Side-chain substitutions in a minibinder against a nuclear transport factor 2 family protein

The site on this Balneolaceae protein, a member of the nuclear transport factor 2 family, poses a problem of mixed chemistry. Aromatic and aliphatic side chains lie close to arginines, amides and exposed backbone, so a binder must cover nonpolar surface while satisfying the polar groups beside it. All structures and outcomes described here are computational predictions, and none has been measured.

Target sequence: MHRLTYLFLFSILLIQPEFTKAQTQDVKDVQATIEQLFDGMRASDSSMVADAFTKDAIMKRVASNQTGEVIVNTGNLASFLNAIGSPKEEIWDERIGSYDINIDGNLATVWTPFEFYRGDTFSHCGVNSFQLVKKDGDWKIFFIVDTSRQTNCVES

Starting binder, 64 residues: MIDVSKLSEEEMLKLMAAAYDENGNDVMFAAIYLGAKGYEFSPETYKKAGKYRDILEAYIKSRQ

Predicted starting complex, target first:
């Protein structure tokens, strides 16, 4: 009677540590891909930035114009990479407040409040909403949408 | 592909100001947005991207 009870409880305990370790590694790998994007921007390294994305990744912005109309605009990834790789007088420094990461198999979503600086000068803040896919053991961004404002930044 | 270096300064500033306004007053995304519409920016324009905010704000104020 008592030996069967211990074996059942022991099996449950063994499963929990392995599940937590595997989920923790995927979270670290997803965050590392997003950090690669921002580190590449700081280094003006377009190849490092490009490697964080799928080739056909979609870039969007949700913004309001001066009349208060909400607009969803599309950005061009190649133009983004060209801008990153171009010489700059100021470092493009996106500072992340937090990473809210959710993973289901080969899909990850990440919500990151941010403040963007040109050197030490504040430019804008908002939130990034990332979608990542795991292919061939690597996490890559295939969709990003963000916001941009100059006040009421999300507190870290 | 539309080469923005062939625009007059005023034409370029009008284009950038509209894109800036529609994209949350962000010069970097304004340029990326115009890239999606087929505009091509010079390396010099990207080099000065961080200073375009001040230029655009001054231009917009000059029209009020």

Each step makes one substitution in the running best, initially the starting binder, and is compared with it.

Step 1 is Asn23Met, in the loop after the binder's first helix. Asn23 lies against the target's Asn73, hydrogen-bonds to it, and bonds through its backbone to the target's Arg61. The modelled interaction gets much weaker, and no reliable pose emerges. Methionine cannot reproduce the amide's hydrogen bonding, which may anchor the loop.

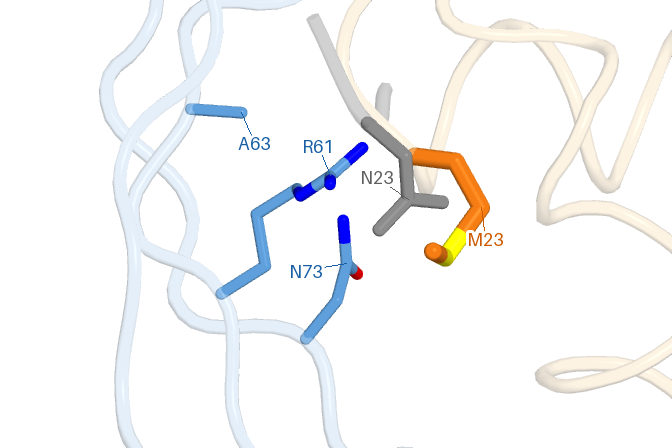
Asn23Met near the target's Arg61, Ala63 and Asn73, with the old side chain gray, the new one orange and target residues blue, as in all close-ups. Only one of the repeated predictions is pictured each time, with dashes for its possible hydrogen bonds; some don't hold up in repeat predictions, and the text doesn't count them.

In step 2, Tyr33Ile replaces a ring in the second helix that rests on the target's Asn73. The modelled interaction weakens. Isoleucine still reaches Asn73, but the binder's Phe29 leaves the target's Thr74 and Gly75, and its Ile32 loses a backbone hydrogen bond to the target's Asn76. The substitution seems to unseat its neighbours.

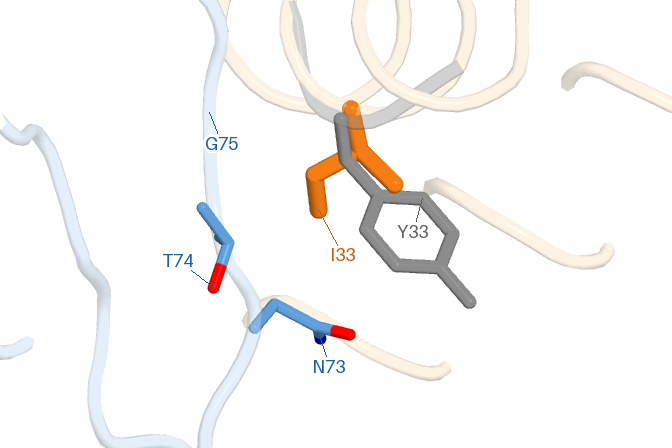
Tyr33Ile with the target's Asn73, Thr74 and Gly75.

Step 3, Gly50Lys, alters a third-helix position that only grazes the target's Glu90 and Arg118. The modelled interaction gets stronger, and this variant becomes the running best. Lys50 lies against Glu90, the binder's Arg53 gains a salt bridge to that glutamate, and its Ile32 reaches the target's Met59, although its Asp21 loses some contacts. A long, positive side chain plausibly suits this acidic loop, and replacing glycine may also steady the helix.

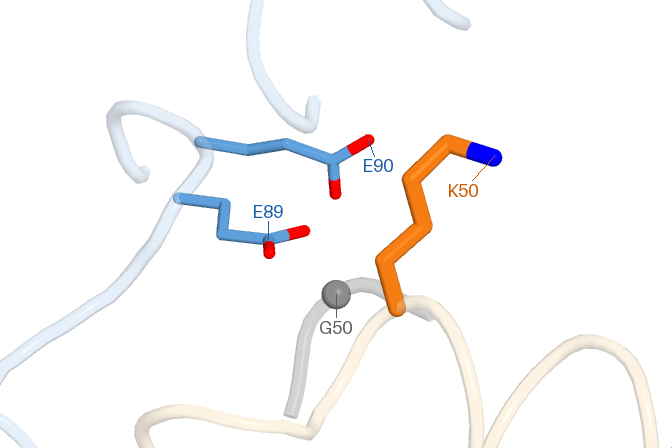
Gly50Lys with the target's Glu89 and Glu90, the old binder laid onto the new pose.

Step 4 introduces Met28Glu in the second helix, where methionine nestles among the target's Phe80, Trp92 and Phe116. The result is a far weaker modelled interaction. Glutamate retains Trp92 and Phe116 and forms a salt bridge with the target's Arg118, but loses Phe80. The new ion pair probably cannot repay the cost of stripping water from a carboxylate among aromatic rings.

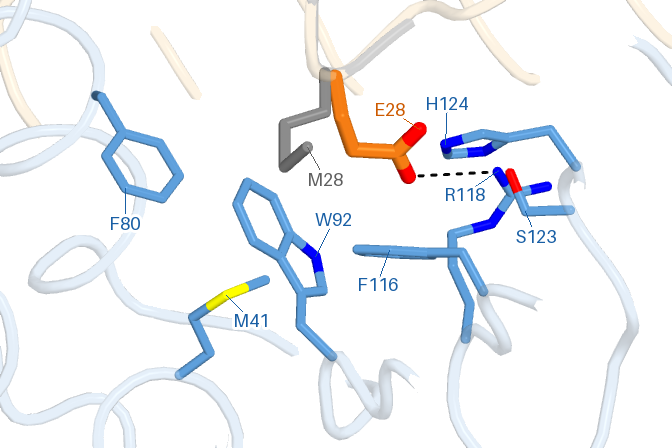
Met28Glu with target residues including Phe80, Trp92, Phe116 and Arg118.

Asp26Ala, step 5, concerns a loop aspartate that forms salt bridges with the target's Arg61 and Arg118 and a hydrogen bond with its His124. The modelled interaction weakens sharply, and the complex can no longer be placed with confidence. A methyl group can make none of these bonds, so the carboxylate appears to be a polar anchor.

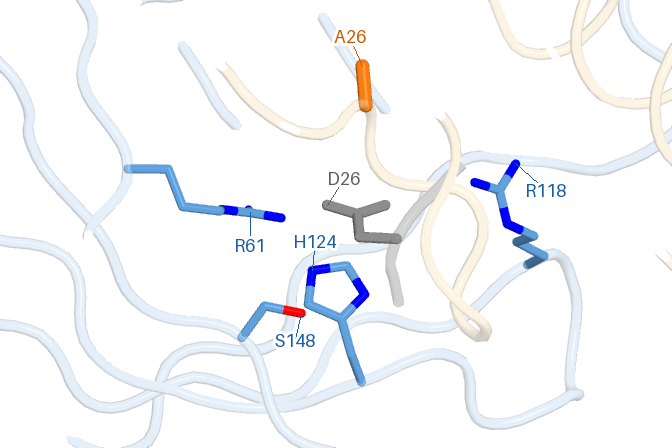
Asp26Ala with the target's Arg61, Arg118, His124 and Ser148, the variant laid onto the earlier design's pose.

Step 6 is Gly35Ala, at a second-helix glycine that just brushes the target's Asn76 and Ser79. Here the modelled interaction gets weaker. Alanine touches Asn76, and the binder's Tyr46 gains hydrogen bonds to Ser79, but its Met28 slips off the target's Phe116. Even a methyl group may shift the helix where it passes this close.

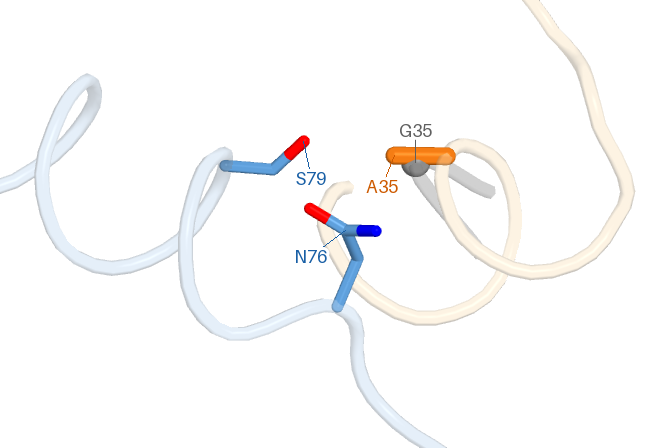
Gly35Ala with the target's Asn76 and Ser79.

In step 7, Glu22Asp shortens a first-helix residue that leans on the target's Ile71 and hydrogen-bonds through its backbone to the target's Asn73. A weaker modelled interaction follows. Aspartate keeps both contacts, so they do not explain the result.

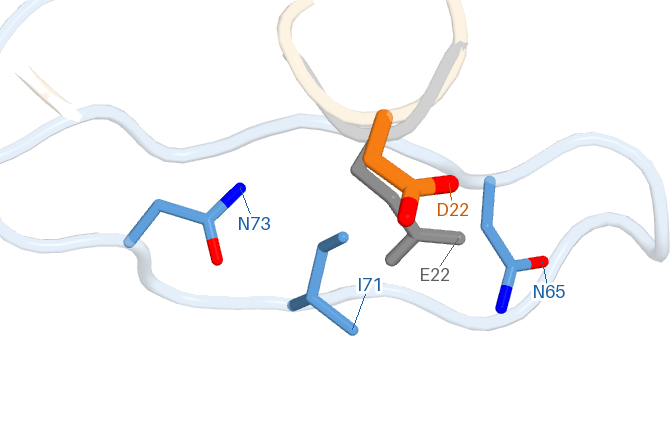
Glu22Asp with the target's Asn65, Ile71 and Asn73.

Step 8, Ile32Phe, enlarges a second-helix residue that fits against the target's Met59, Gly75, Ser79 and Phe80 and shares a backbone hydrogen bond with its Asn76. The modelled interaction becomes much weaker. The ring gives up Met59 while reaching the target's Ala83 and Trp92. Despite this wider reach, it probably has the wrong shape for the space.

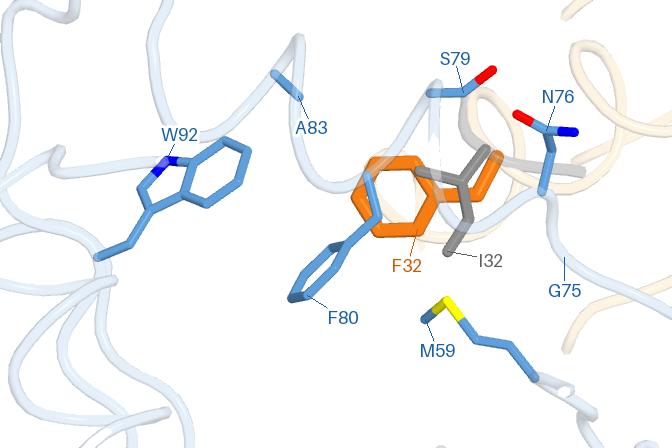
Ile32Phe with target residues including Met59, Phe80, Ala83 and Trp92.

Step 9 makes Tyr33Val, again replacing the ring that lies on the target's Asn73. The modelled interaction is greatly weakened, with no dependable pose. Valine, like isoleucine, is nonpolar and branched near the backbone, and its shorter reach may compound a poor fit.

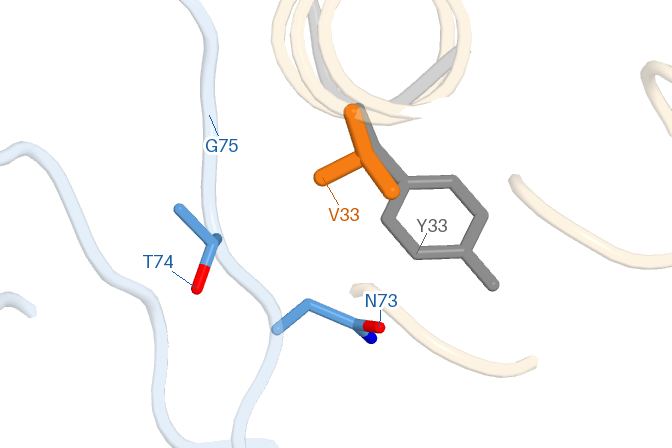
Tyr33Val with the target's Asn73, Thr74 and Gly75.

With Tyr33His, step 10 puts a different ring in place of the tyrosine beside the target's Asn73. The modelled interaction is essentially unchanged, and the running best keeps tyrosine. Histidine holds the Asn73 contact and hydrogen-bonds to the backbone of the target's Thr74, while the binder's Ala36 loses touch with the target's Gly75. A flat, polar ring seems an adequate replacement.

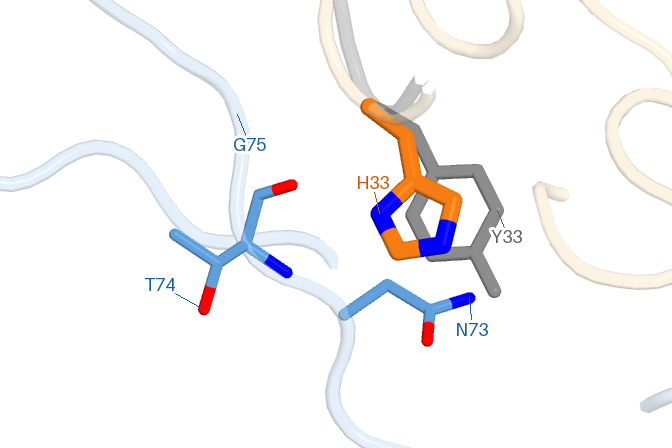
Tyr33His with the target's Asn73, Thr74 and Gly75.

Step 11 is Phe29Ile, at a second-helix ring spanning the target's Lys60, Arg61, Thr74 and Gly75. The modelled interaction gets weaker. Isoleucine makes only glancing contact with Arg61. The binder's Tyr33 takes over part of the vacated surface, but its loop loses backbone hydrogen bonds to the target's Gln150. A broad ring probably covers these strands better than a branched chain can.

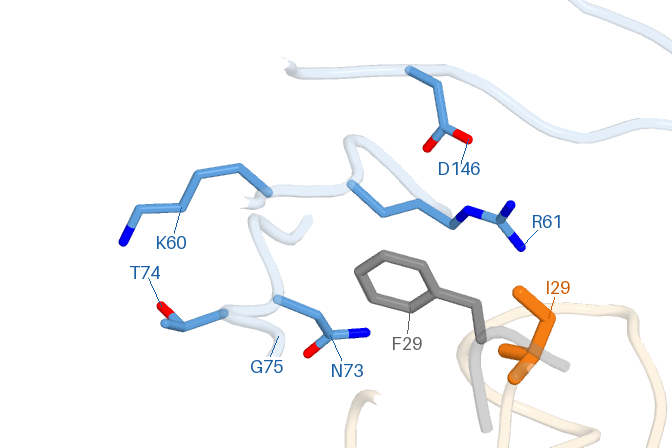
Phe29Ile with target residues including Lys60, Arg61, Thr74 and Gly75.

In step 12, Ile32Glu replaces the side chain that meets the target's Met59, Gly75, Ser79 and Phe80. The modelled interaction loses much of its strength. Glutamate keeps these contacts except Ser79, but brings a charge against methionine and phenylalanine with no salt bridge to offset it. Together with step 8, this suggests that both shape and nonpolar character matter here.

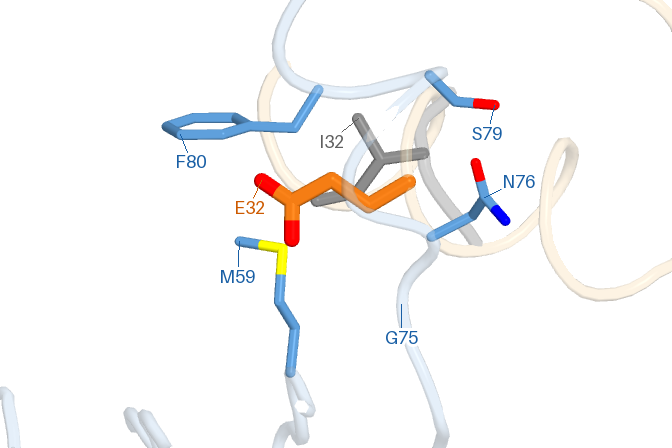
Ile32Glu with the target's Met59, Gly75, Asn76, Ser79 and Phe80.

Step 13, Tyr33Phe, removes only the hydroxyl from the ring resting on the target's Asn73. The modelled interaction gets far weaker, and the pose becomes uncertain. All three nonpolar replacements fare worse than tyrosine or histidine, which suggests a need for a polar ring. Tyrosine shows no hydrogen bond to the target, however, so the contacts leave the size of this loss unexplained.

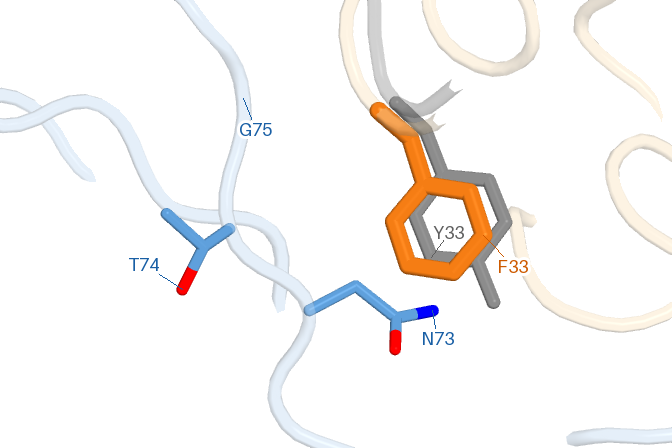
Tyr33Phe with the target's Asn73, Thr74 and Gly75.

Asn23Gly, step 14, deletes the loop side chain that hydrogen-bonds to the target's Asn73. A much weaker modelled interaction results. The backbone bond to the target's Arg61 survives, but the pose shifts, and the binder's Gly24 and Asn25 lose their backbone bonds to the target's Ser148 and Gln150. As with methionine, the missing amide is a likely cause, and glycine may also loosen the loop.

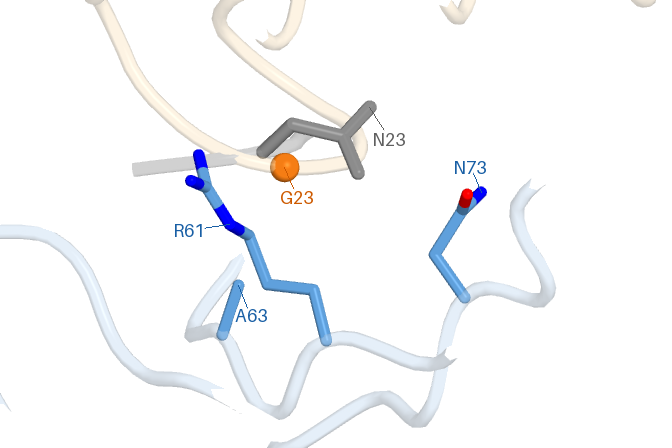
Asn23Gly with the target's Arg61, Ala63 and Asn73.

Step 15 is Arg53Leu, in the third helix. Arg53 pairs with the target's Glu90 and also lies against its like-charged Arg118. The modelled interaction weakens. Leucine makes no lasting target contact, and although the binder's Asp54 and Glu57 now pair with Arg118, they apparently do not make up for the lost bridge.

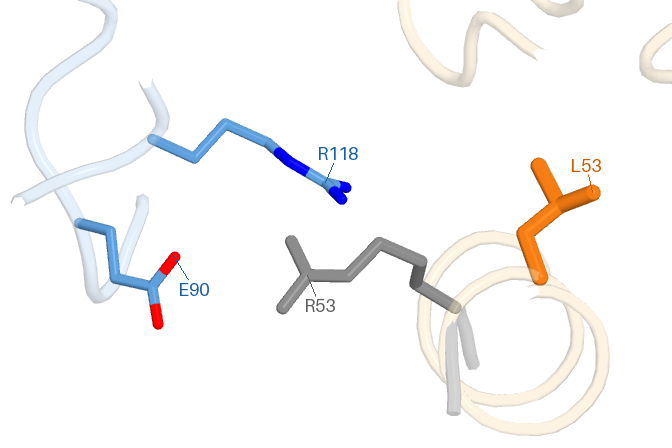
Arg53Leu with the target's Glu90 and Arg118.

In step 16, Lys48His changes a third-helix residue that has no persistent contact with the target. The modelled interaction gets stronger, and His48 joins Lys50 in the running best. Histidine makes no stable contact either, so the contacts do not account for the gain; an effect within the binder is possible.

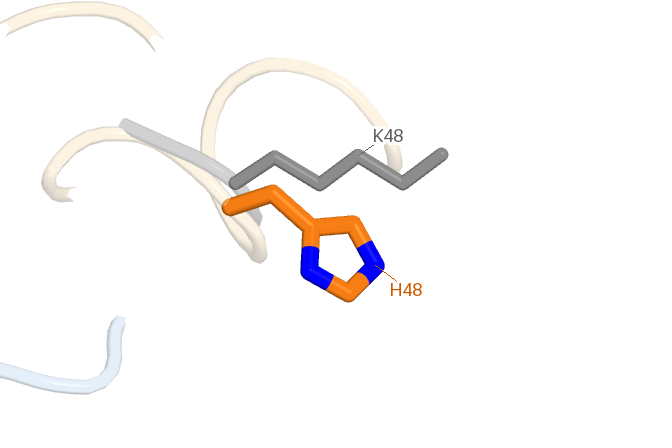
Lys48His, with no target residue close enough to be drawn.

Step 17, Arg53Ala, truncates the arginine that bridges to the target's Glu90 and touches its Arg118. The modelled interaction becomes far weaker. Alanine hardly reaches Arg118, and contacts gained elsewhere do not compensate. Both replacements at this position remove the Glu90 bridge, suggesting that it is worth more than any repulsion from Arg118 costs.

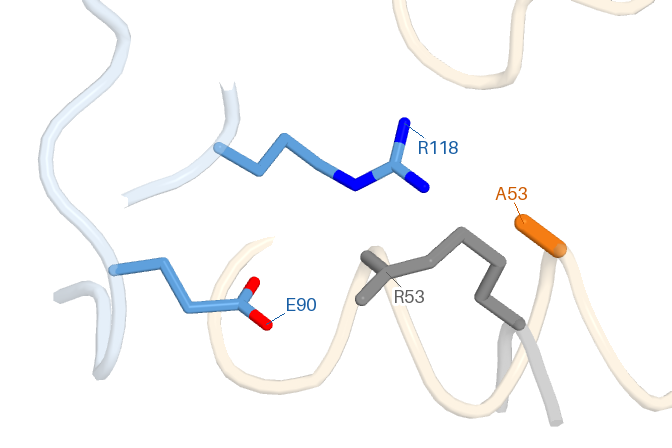
Arg53Ala with the target's Glu90 and Arg118.

The best design overall carries Gly50Lys and Lys48His. Its modelled interaction is much stronger than that of the starting binder, and its interface is predicted with confidence.

Final binder: MIDVSKLSEEEMLKLMAAAYDENGNDVMFAAIYLGAKGYEFSPETYKHAKKYRDILEAYIKSRQ

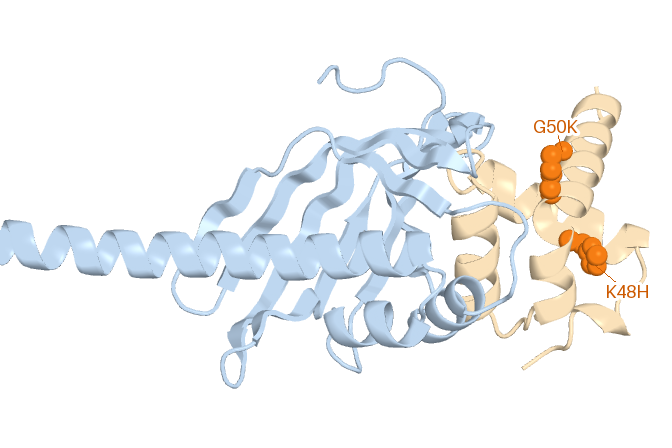
The final complex, with the target pale blue, the binder pale orange and side chains that differ from the start as orange spheres.

The predictions favor a binder with a polar loop, a closely fitted nonpolar core and a positive flank. In the loop, position 23 calls for an amide facing the target's Asn73, and position 26 for a carboxylate facing its Arg61 and His124. In the second helix, the preferred residues are methionine at 28 against the target's Trp92 and Phe116, phenylalanine at 29 across its strands, isoleucine at 32 against its Met59 and Phe80, and tyrosine or histidine at 33. In the third helix, Lys50 and Arg53 complement the target's Glu90. Histidine at 48 and glutamate at 22 are also favored, for reasons the contacts do not reveal.

The same predictions argue against negative charge at binder positions 28 and 32, added bulk at 32 or 35, a branched replacement for the ring at 29, purely nonpolar side chains at 33, and removal of the polar groups at 23, 26 or 53.